# Mutations in a minibinder directed at a winged helix-turn-helix domain

An arginine in a loop, flanked by a methionine and the start of a helix, marked the binding site on the target, a winged helix-turn-helix domain-containing protein. The site also included a leucine patch, a tyrosine and a strand bearing neighbouring lysines.

Target sequence: MANKTTQSNQILEYMRQGNSITPLEALNLFGCMRLGARIYDLSQAGHVIHREMVHDQRTGKKYASYRLLEASHA

Starting binder, 91 residues: HLQLYYNVLLDNFEKKEKFFKKIFKGGSKEYKKKFKKERKKFKKKERKKLKKFIKENGLEPLSDDEIAEIVDNLIDDFMFQFFGPEAYGFF

Computed backbone of the complex, before any changes:
């Protein structure tokens, strides 16, 4: 498992830009195979992150989607 | 290509979701031991499948350690997604 802190920061910044993120996206964008663990680390650091289970109708698969619950930029 | 394998593994995991869910819902201290044992069996089976997938598709060979890293991490993340951090005491 490479640099956990770097991946957590990449994921946080991605979400701060208004994006949600899924495990496949985290893998493709940042090489992160453990998005759930990185989200847990971010939550323990005080970030409020919403998890929603998505049912992808195109593929029939289920997976998590995470987004930051933060007030709009001021 | 790892994205293709990811979806294959996710599909295999989802077929087992109800099985793992029943163990988890058992509510006894024994559920943790059984869950860990069955997770380990699933990981071992899926490692063999990835090795076969690589060979059959003419992909760049991976060491057994590299295969285990990919499979084990992806399965642990699936468990986290579907059952949350308490599924394993976060491994």
């Amino acid at each position: 498992m490479a640099n956990k802190t770097t991946q957590s920061n990449q994921i946080l910044e991605y979400m701060r830009q208004g994006n949600s993120i899924t495990p496949l996206e985290a893998l493709n964008l940042f090489g992160c195979m453990r998005l759930g663990a990185r989200i847990y680390d971010l939550s323990q650091a005080g970030h409020v992150i919403h998890r929603e289970m998505v049912h992808d109708q195109r593929t029939g698969k289920k997976y998590a989607s995470y987004r930051l619950l933060e007030a709009s930029h001021a | 290509h790892l994205q293709l394998y990811y979806n294959v593994l996710l599909d295999n995991f989802e077929k087992k979701e109800k099985f793992f869910k029943k163990i988890f819902k058992g509510g006894s201290k024994e559920y943790k031991k059984k869950f860990k044992k069955e997770r380990k069996k699933f990981k071992k089976k899926e490692r063999k499948k990835l090795k076969k997938f690589i060979k059959e598709n003419g992909l760049e060979p991976l060491s057994d350690d590299e295969i285990a890293e990919i499979v084990d991490n992806l399965i642990d993340d699936f468990m986290f997604q579907f059952f949350g951090p308490e599924a394993y005491g976060f491994f």

None of these binders was made or assayed, and all structures and binding effects are predictions.

In the starting model, binder helix 1 ran past target L24, L27, K61 and K62. Helix 3 met target M33, R34 and the helix after them, and extended to the strands, while the following binder loop reached target Y40. Each design was built on the template, meaning the best binder up to that point.

## Design 1: D77→M and Q81→M

With D77→M and Q81→M in helix 3, predicted binding was far weaker, and the template was unchanged. Binder D77 had rested against target R34 and hydrogen-bonded to the backbone of L35 and G36. Binder Q81 had contacted target P23 and A64, bonding to the A64 backbone and, through its own backbone, to R51. The mutant could not be placed reliably on the target. Losing polar side chains matched to the target backbone was a plausible cause, although neither mutation was isolated.

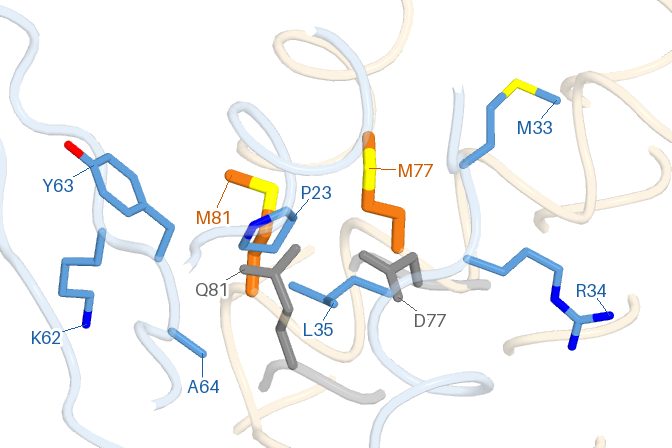
D77→M and Q81→M near target P23, R34, L35 and A64, with old side chains in gray, new ones in orange and target residues in blue. Dashes in these pictures mark polar contacts in a single prediction; the text goes by what most predictions agree on, which may be fewer bonds.

## Design 2: E14→M

The helix 1 mutation E14→M was predicted to be helpful and entered the template. Glutamate had lain against target K61 and K62 and hydrogen-bonded to the K62 backbone. Methionine gave up that bond but kept the packing. It may have suited the lysines' hydrocarbon stems while avoiding the cost of partly burying a charge.

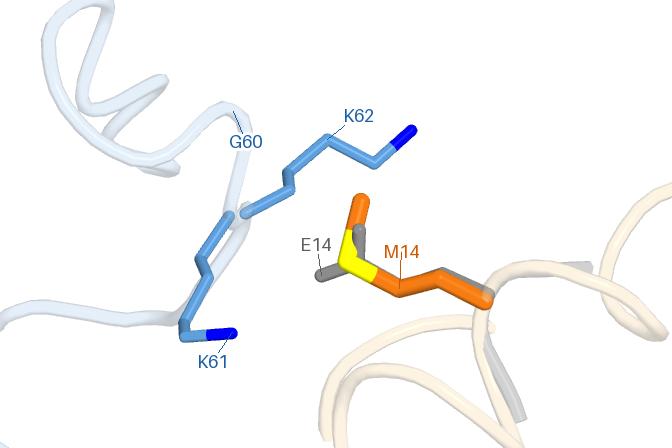
E14→M beside target G60, K61 and K62.

## Design 3: Y6→Q

Y6→Q, in helix 1, made the modelled interaction much weaker and was discarded. The tyrosine ring had covered target L24 and L27, whereas glutamine only grazed them and P23. A salt bridge appeared between binder D76 and target R34, but apparently could not make up for leaving this hydrophobic patch poorly covered.

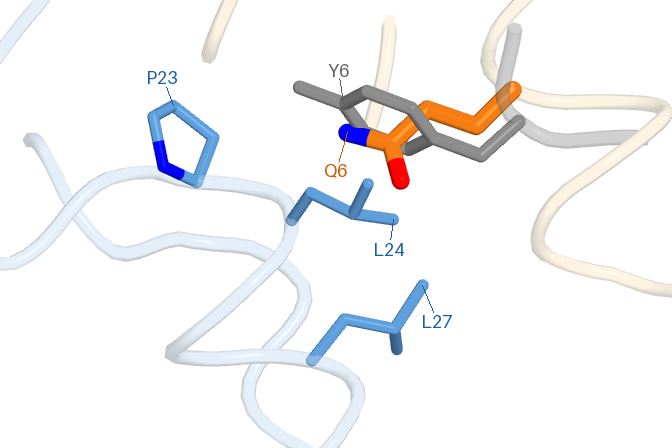
Y6→Q with target P23, L24 and L27.

## Design 4: L10→Q

Predicted binding was stronger after L10→Q in helix 1, and this design became the template. Leucine had simply leaned on target K61; glutamine did so too and added a hydrogen bond to it. Engaging the lysine's polar end probably outweighed the losses nearby, where binder M14 left target K61 and binder E17 lost its salt bridge to target K62.

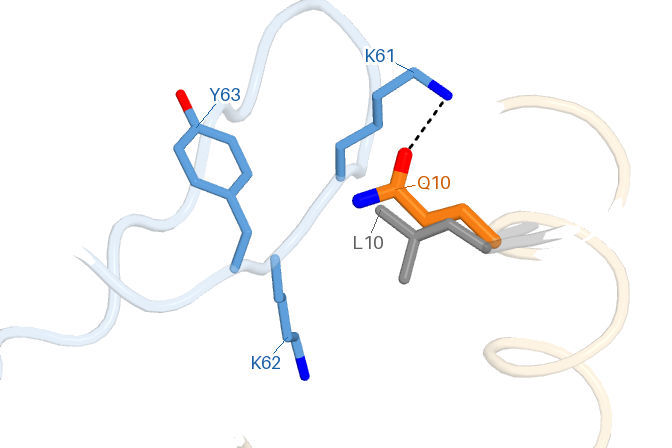
L10→Q alongside target K61, K62 and Y63.

## Design 5: F19→V and I75→T

Together, F19→V in helix 1 and I75→T in helix 3 were predicted to be advantageous, and both were carried forward. Neither position touched the target consistently, before or after. Elsewhere, binder Y6 reached target P23, binder E17 regained its bridge to target K62, and binder E69 replaced I70 against target M33. The helices may have settled differently, but direct contacts did not explain the gain or identify which mutation mattered.

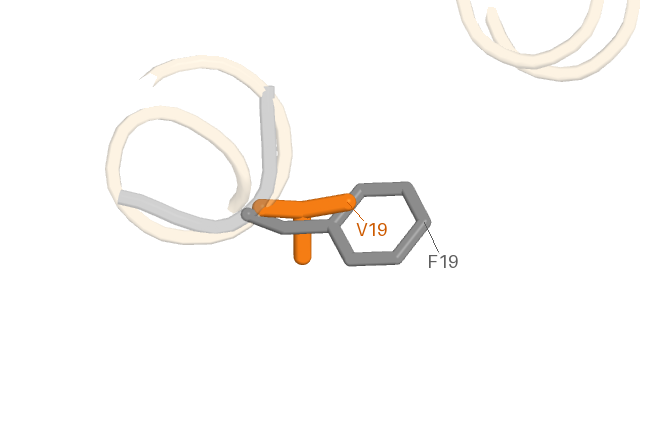
F19→V, with no target residue near enough to be drawn.

## Design 6: F82→M

The modelled interaction got weaker with F82→M in helix 3, so phenylalanine stayed. Its ring had sat against target M53 and K62, while methionine found no lasting contact. In the binder loop, Y88 also took the place of P85 against target Y40. A rigid, broad ring seemed to fit the strand surface better than a flexible hydrophobic chain.

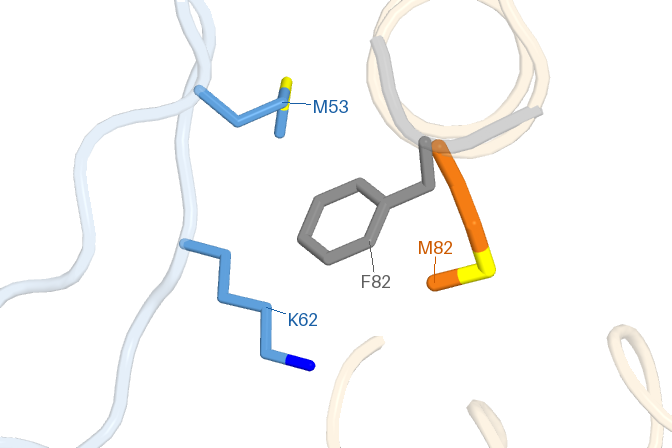
F82→M near target M53 and K62.

## Design 7: Y6→F

Y6→F was predicted to be harmless but offered no clear gain, and the template kept tyrosine. Phenylalanine covered target P23, L24 and L27 just as tyrosine had. Set beside the glutamine result, this suggested that the ring did the work at this helix 1 position and the hydroxyl was dispensable.

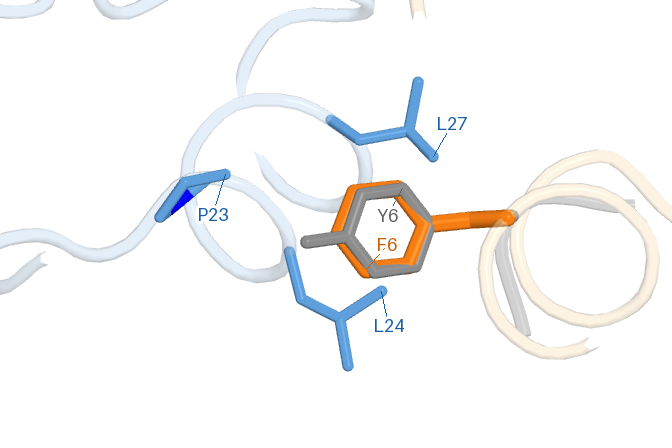
Y6→F beside target P23, L24 and L27.

## Design 8: D11→T and I70→V

Combining D11→T in helix 1 with I70→V in helix 3 weakened predicted binding, and neither was retained. Binder D11 had formed a salt bridge with target K61, which the neutral threonine scarcely reached. Valine made firmer contact with target M33 than isoleucine had, and binder M14 returned to target K61. The lost charge pair was the likelier cause, though the design did not separate the mutations.

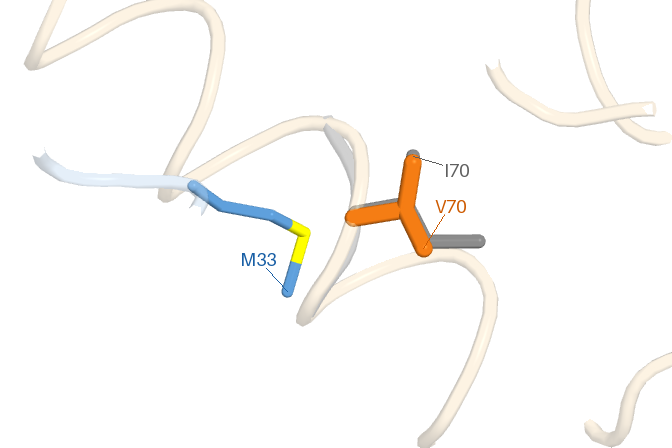
I70→V next to target M33.

## Design 9: P85→I

After P85→I, in the loop beyond helix 3, predicted binding was about the same, and proline remained in the template. Both side chains rested on target Y40. Isoleucine presumably offered the aromatic ring a comparable nonpolar surface, so proline's rigid backbone did not appear essential.

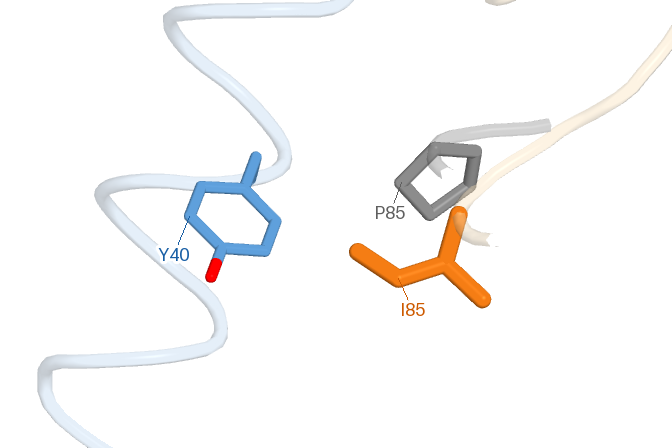
P85→I with target Y40.

## Design 10: D77→E and F82→L

The helix 3 pair D77→E and F82→L was predicted to be harmful and was dropped. Glutamate preserved aspartate's contact with target R34 and its bonds to the L35 and G36 backbone, adding packing on L35. Leucine, however, did not hold the ring's contacts with target M53 and K62. Binder M14 and Q81 lost packing on target K62 and A64, respectively, while binder Y88 gained contact with target Y40. The resemblance to F82→M pointed to the missing ring, without excluding a cost from glutamate.

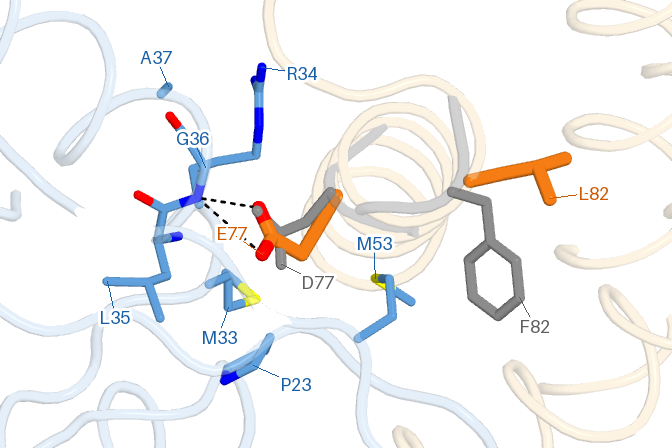
D77→E and F82→L among target R34, L35, G36 and M53.

## Design 11: Y88→Q

Y88→Q in the binder loop made the modelled interaction stronger and joined the template. Tyrosine had only brushed target R34, whereas glutamine hydrogen-bonded to it. Binder F80 also gained contact with target Y66. The smaller, flexible side chain probably presented an acceptor to the arginine more easily than the ring could.

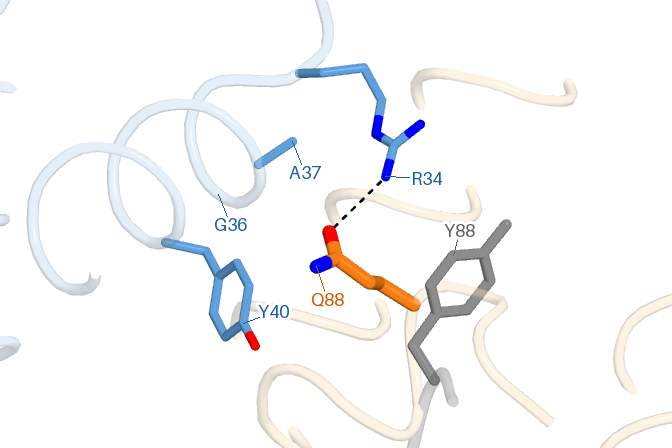
Y88→Q near target R34, G36, A37 and Y40.

## Design 12: P85→V

The loop mutation P85→V was predicted to be damaging and was not adopted. Valine hardly reached target Y40, on which proline had rested. Binder Q88 lost its bond to target R34, and binder F80 its contact with target Y66. Since isoleucine, also branched, had been tolerated on the previous template, valine's shorter reach may have mattered, or the loop may have become more sensitive once it carried Q88.

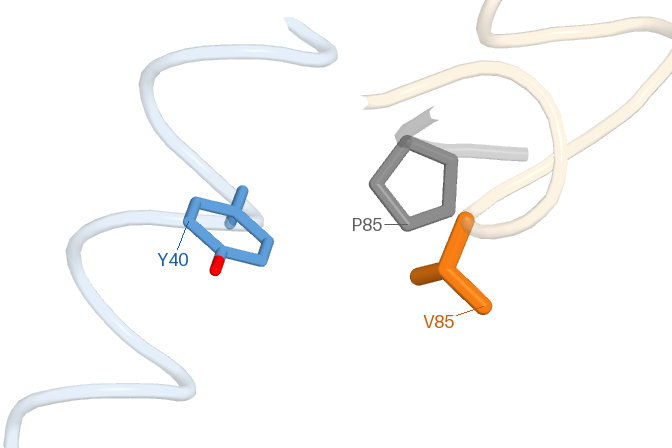
P85→V beside target Y40.

## Design 13: L2→W

Predicted binding became far weaker with L2→W at the start of helix 1, so leucine was kept. Tryptophan still lay against target L27, but contacts failed further along the helix: binder Y6 left target P23, and binder Q10 and E17 lost their polar links to target K61 and K62. The bulky indole may have nudged the whole helix out of position.

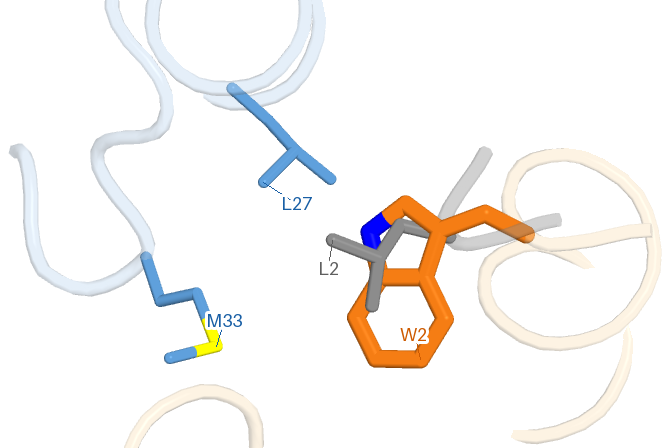
L2→W with target L27 and M33.

## Design 14: E17→M and E69→D

E17→M in helix 1 and E69→D in helix 3 together gave a weaker modelled interaction, leaving the template as it was. Methionine lost the salt bridge to target K62 and made no stable contact in its place. At binder position 69, glutamate had packed against target M33, but the shorter aspartate only skimmed M33 and M1. Either loss could have contributed.

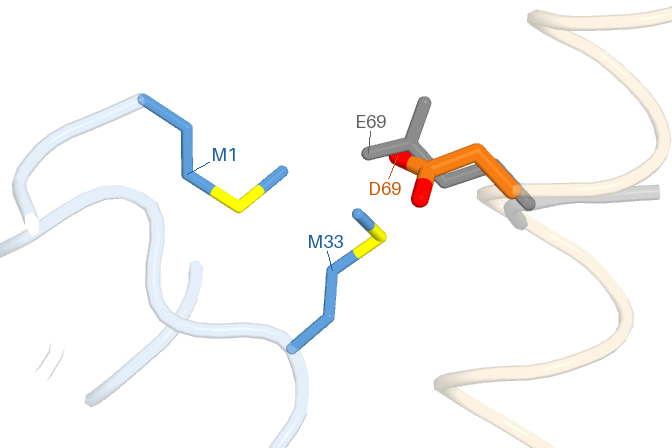
E69→D near target M1 and M33.

## Design 15: Q81→F

In helix 3, Q81→F was predicted to be severely damaging and was rejected. Phenylalanine kept the bond from its own backbone to target R51 and spread across M53, K62, Y63 and A64. It lost glutamine's contact with target P23 and its bond to the A64 backbone. Helix 1 also loosened: binder Y6 left target L27, Q10 lost its bond to target K61, and M14 left target K62. The added packing apparently could not replace a well-placed amide, and the ring may have crowded the interface.

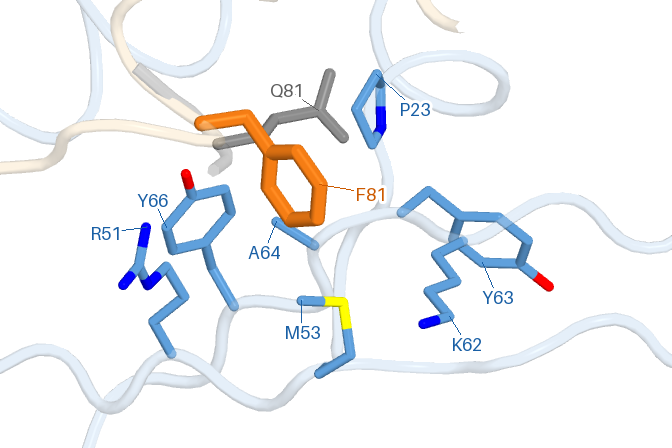
Q81→F among target P23, R51, M53, K62, Y63 and A64.

## Design 16: Q3→E

Q3→E in helix 1 was predicted to be tolerated, with little change in binding, and the template retained glutamine. Glutamate kept the contact with target L24 and added a hydrogen bond to N28. That bond may have been worth little more than the interactions with water that it replaced.

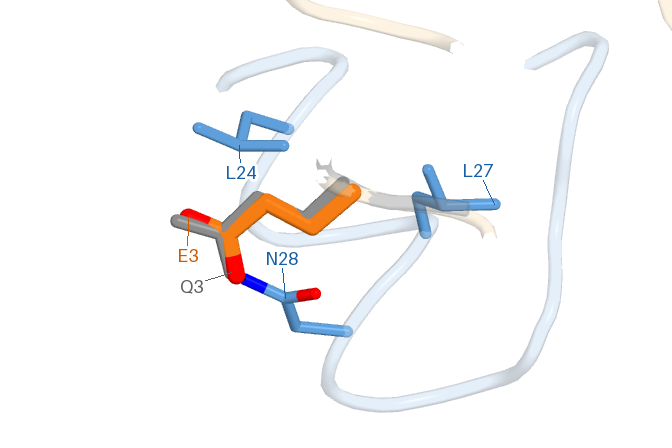
Q3→E alongside target L24, L27 and N28.

## The resulting binder: L10→Q, E14→M, F19→V, I75→T and Y88→Q

Design 11 was the best overall. Its interface was modelled with confidence, and its predicted binding was far stronger than that of the starting binder.

Final sequence: HLQLYYNVLQDNFMKKEKVFKKIFKGGSKEYKKKFKKERKKFKKKERKKLKKFIKENGLEPLSDDEIAEIVDNLTDDFMFQFFGPEAQGFF

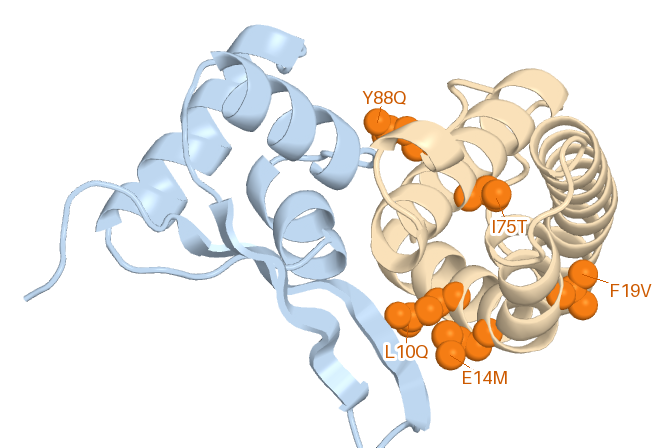
The final complex, with the target in pale blue, the binder in pale orange and side chains differing from the start as orange spheres.

## What the predictions favored

Along helix 1, the predictions favored hydrophobic cover for target P23, L24 and L27, supplied by leucine at binder position 2 and tyrosine or phenylalanine at 6. Target K61 and K62 were best served by mixed chemistry: a hydrogen-bonding glutamine at 10, methionine at 14, and probably acids at 11 and 17, which were altered only in paired mutations.

In helix 3, they favored glutamine at 81 for the target A64 backbone and phenylalanine at 82 for target M53 and K62. An acid at 77 appeared suited to the backbone of target L35 and G36, though it was never varied alone. Binder E69, N73, L74, D76 and F80 completed this face, with their individual importance untested. In the loop, proline or isoleucine at 85 suited target Y40, although only proline was modelled alongside the favored glutamine at 88, which bonded to target R34. Away from the interface, binder V19 and T75 were favored as a pair.

The changes to avoid, according to the predictions, were bulky aromatics at binder positions 2 and 81, loss of the ring at 6 or 82, valine at 85, and removal of the polar groups at 77 and 81 together.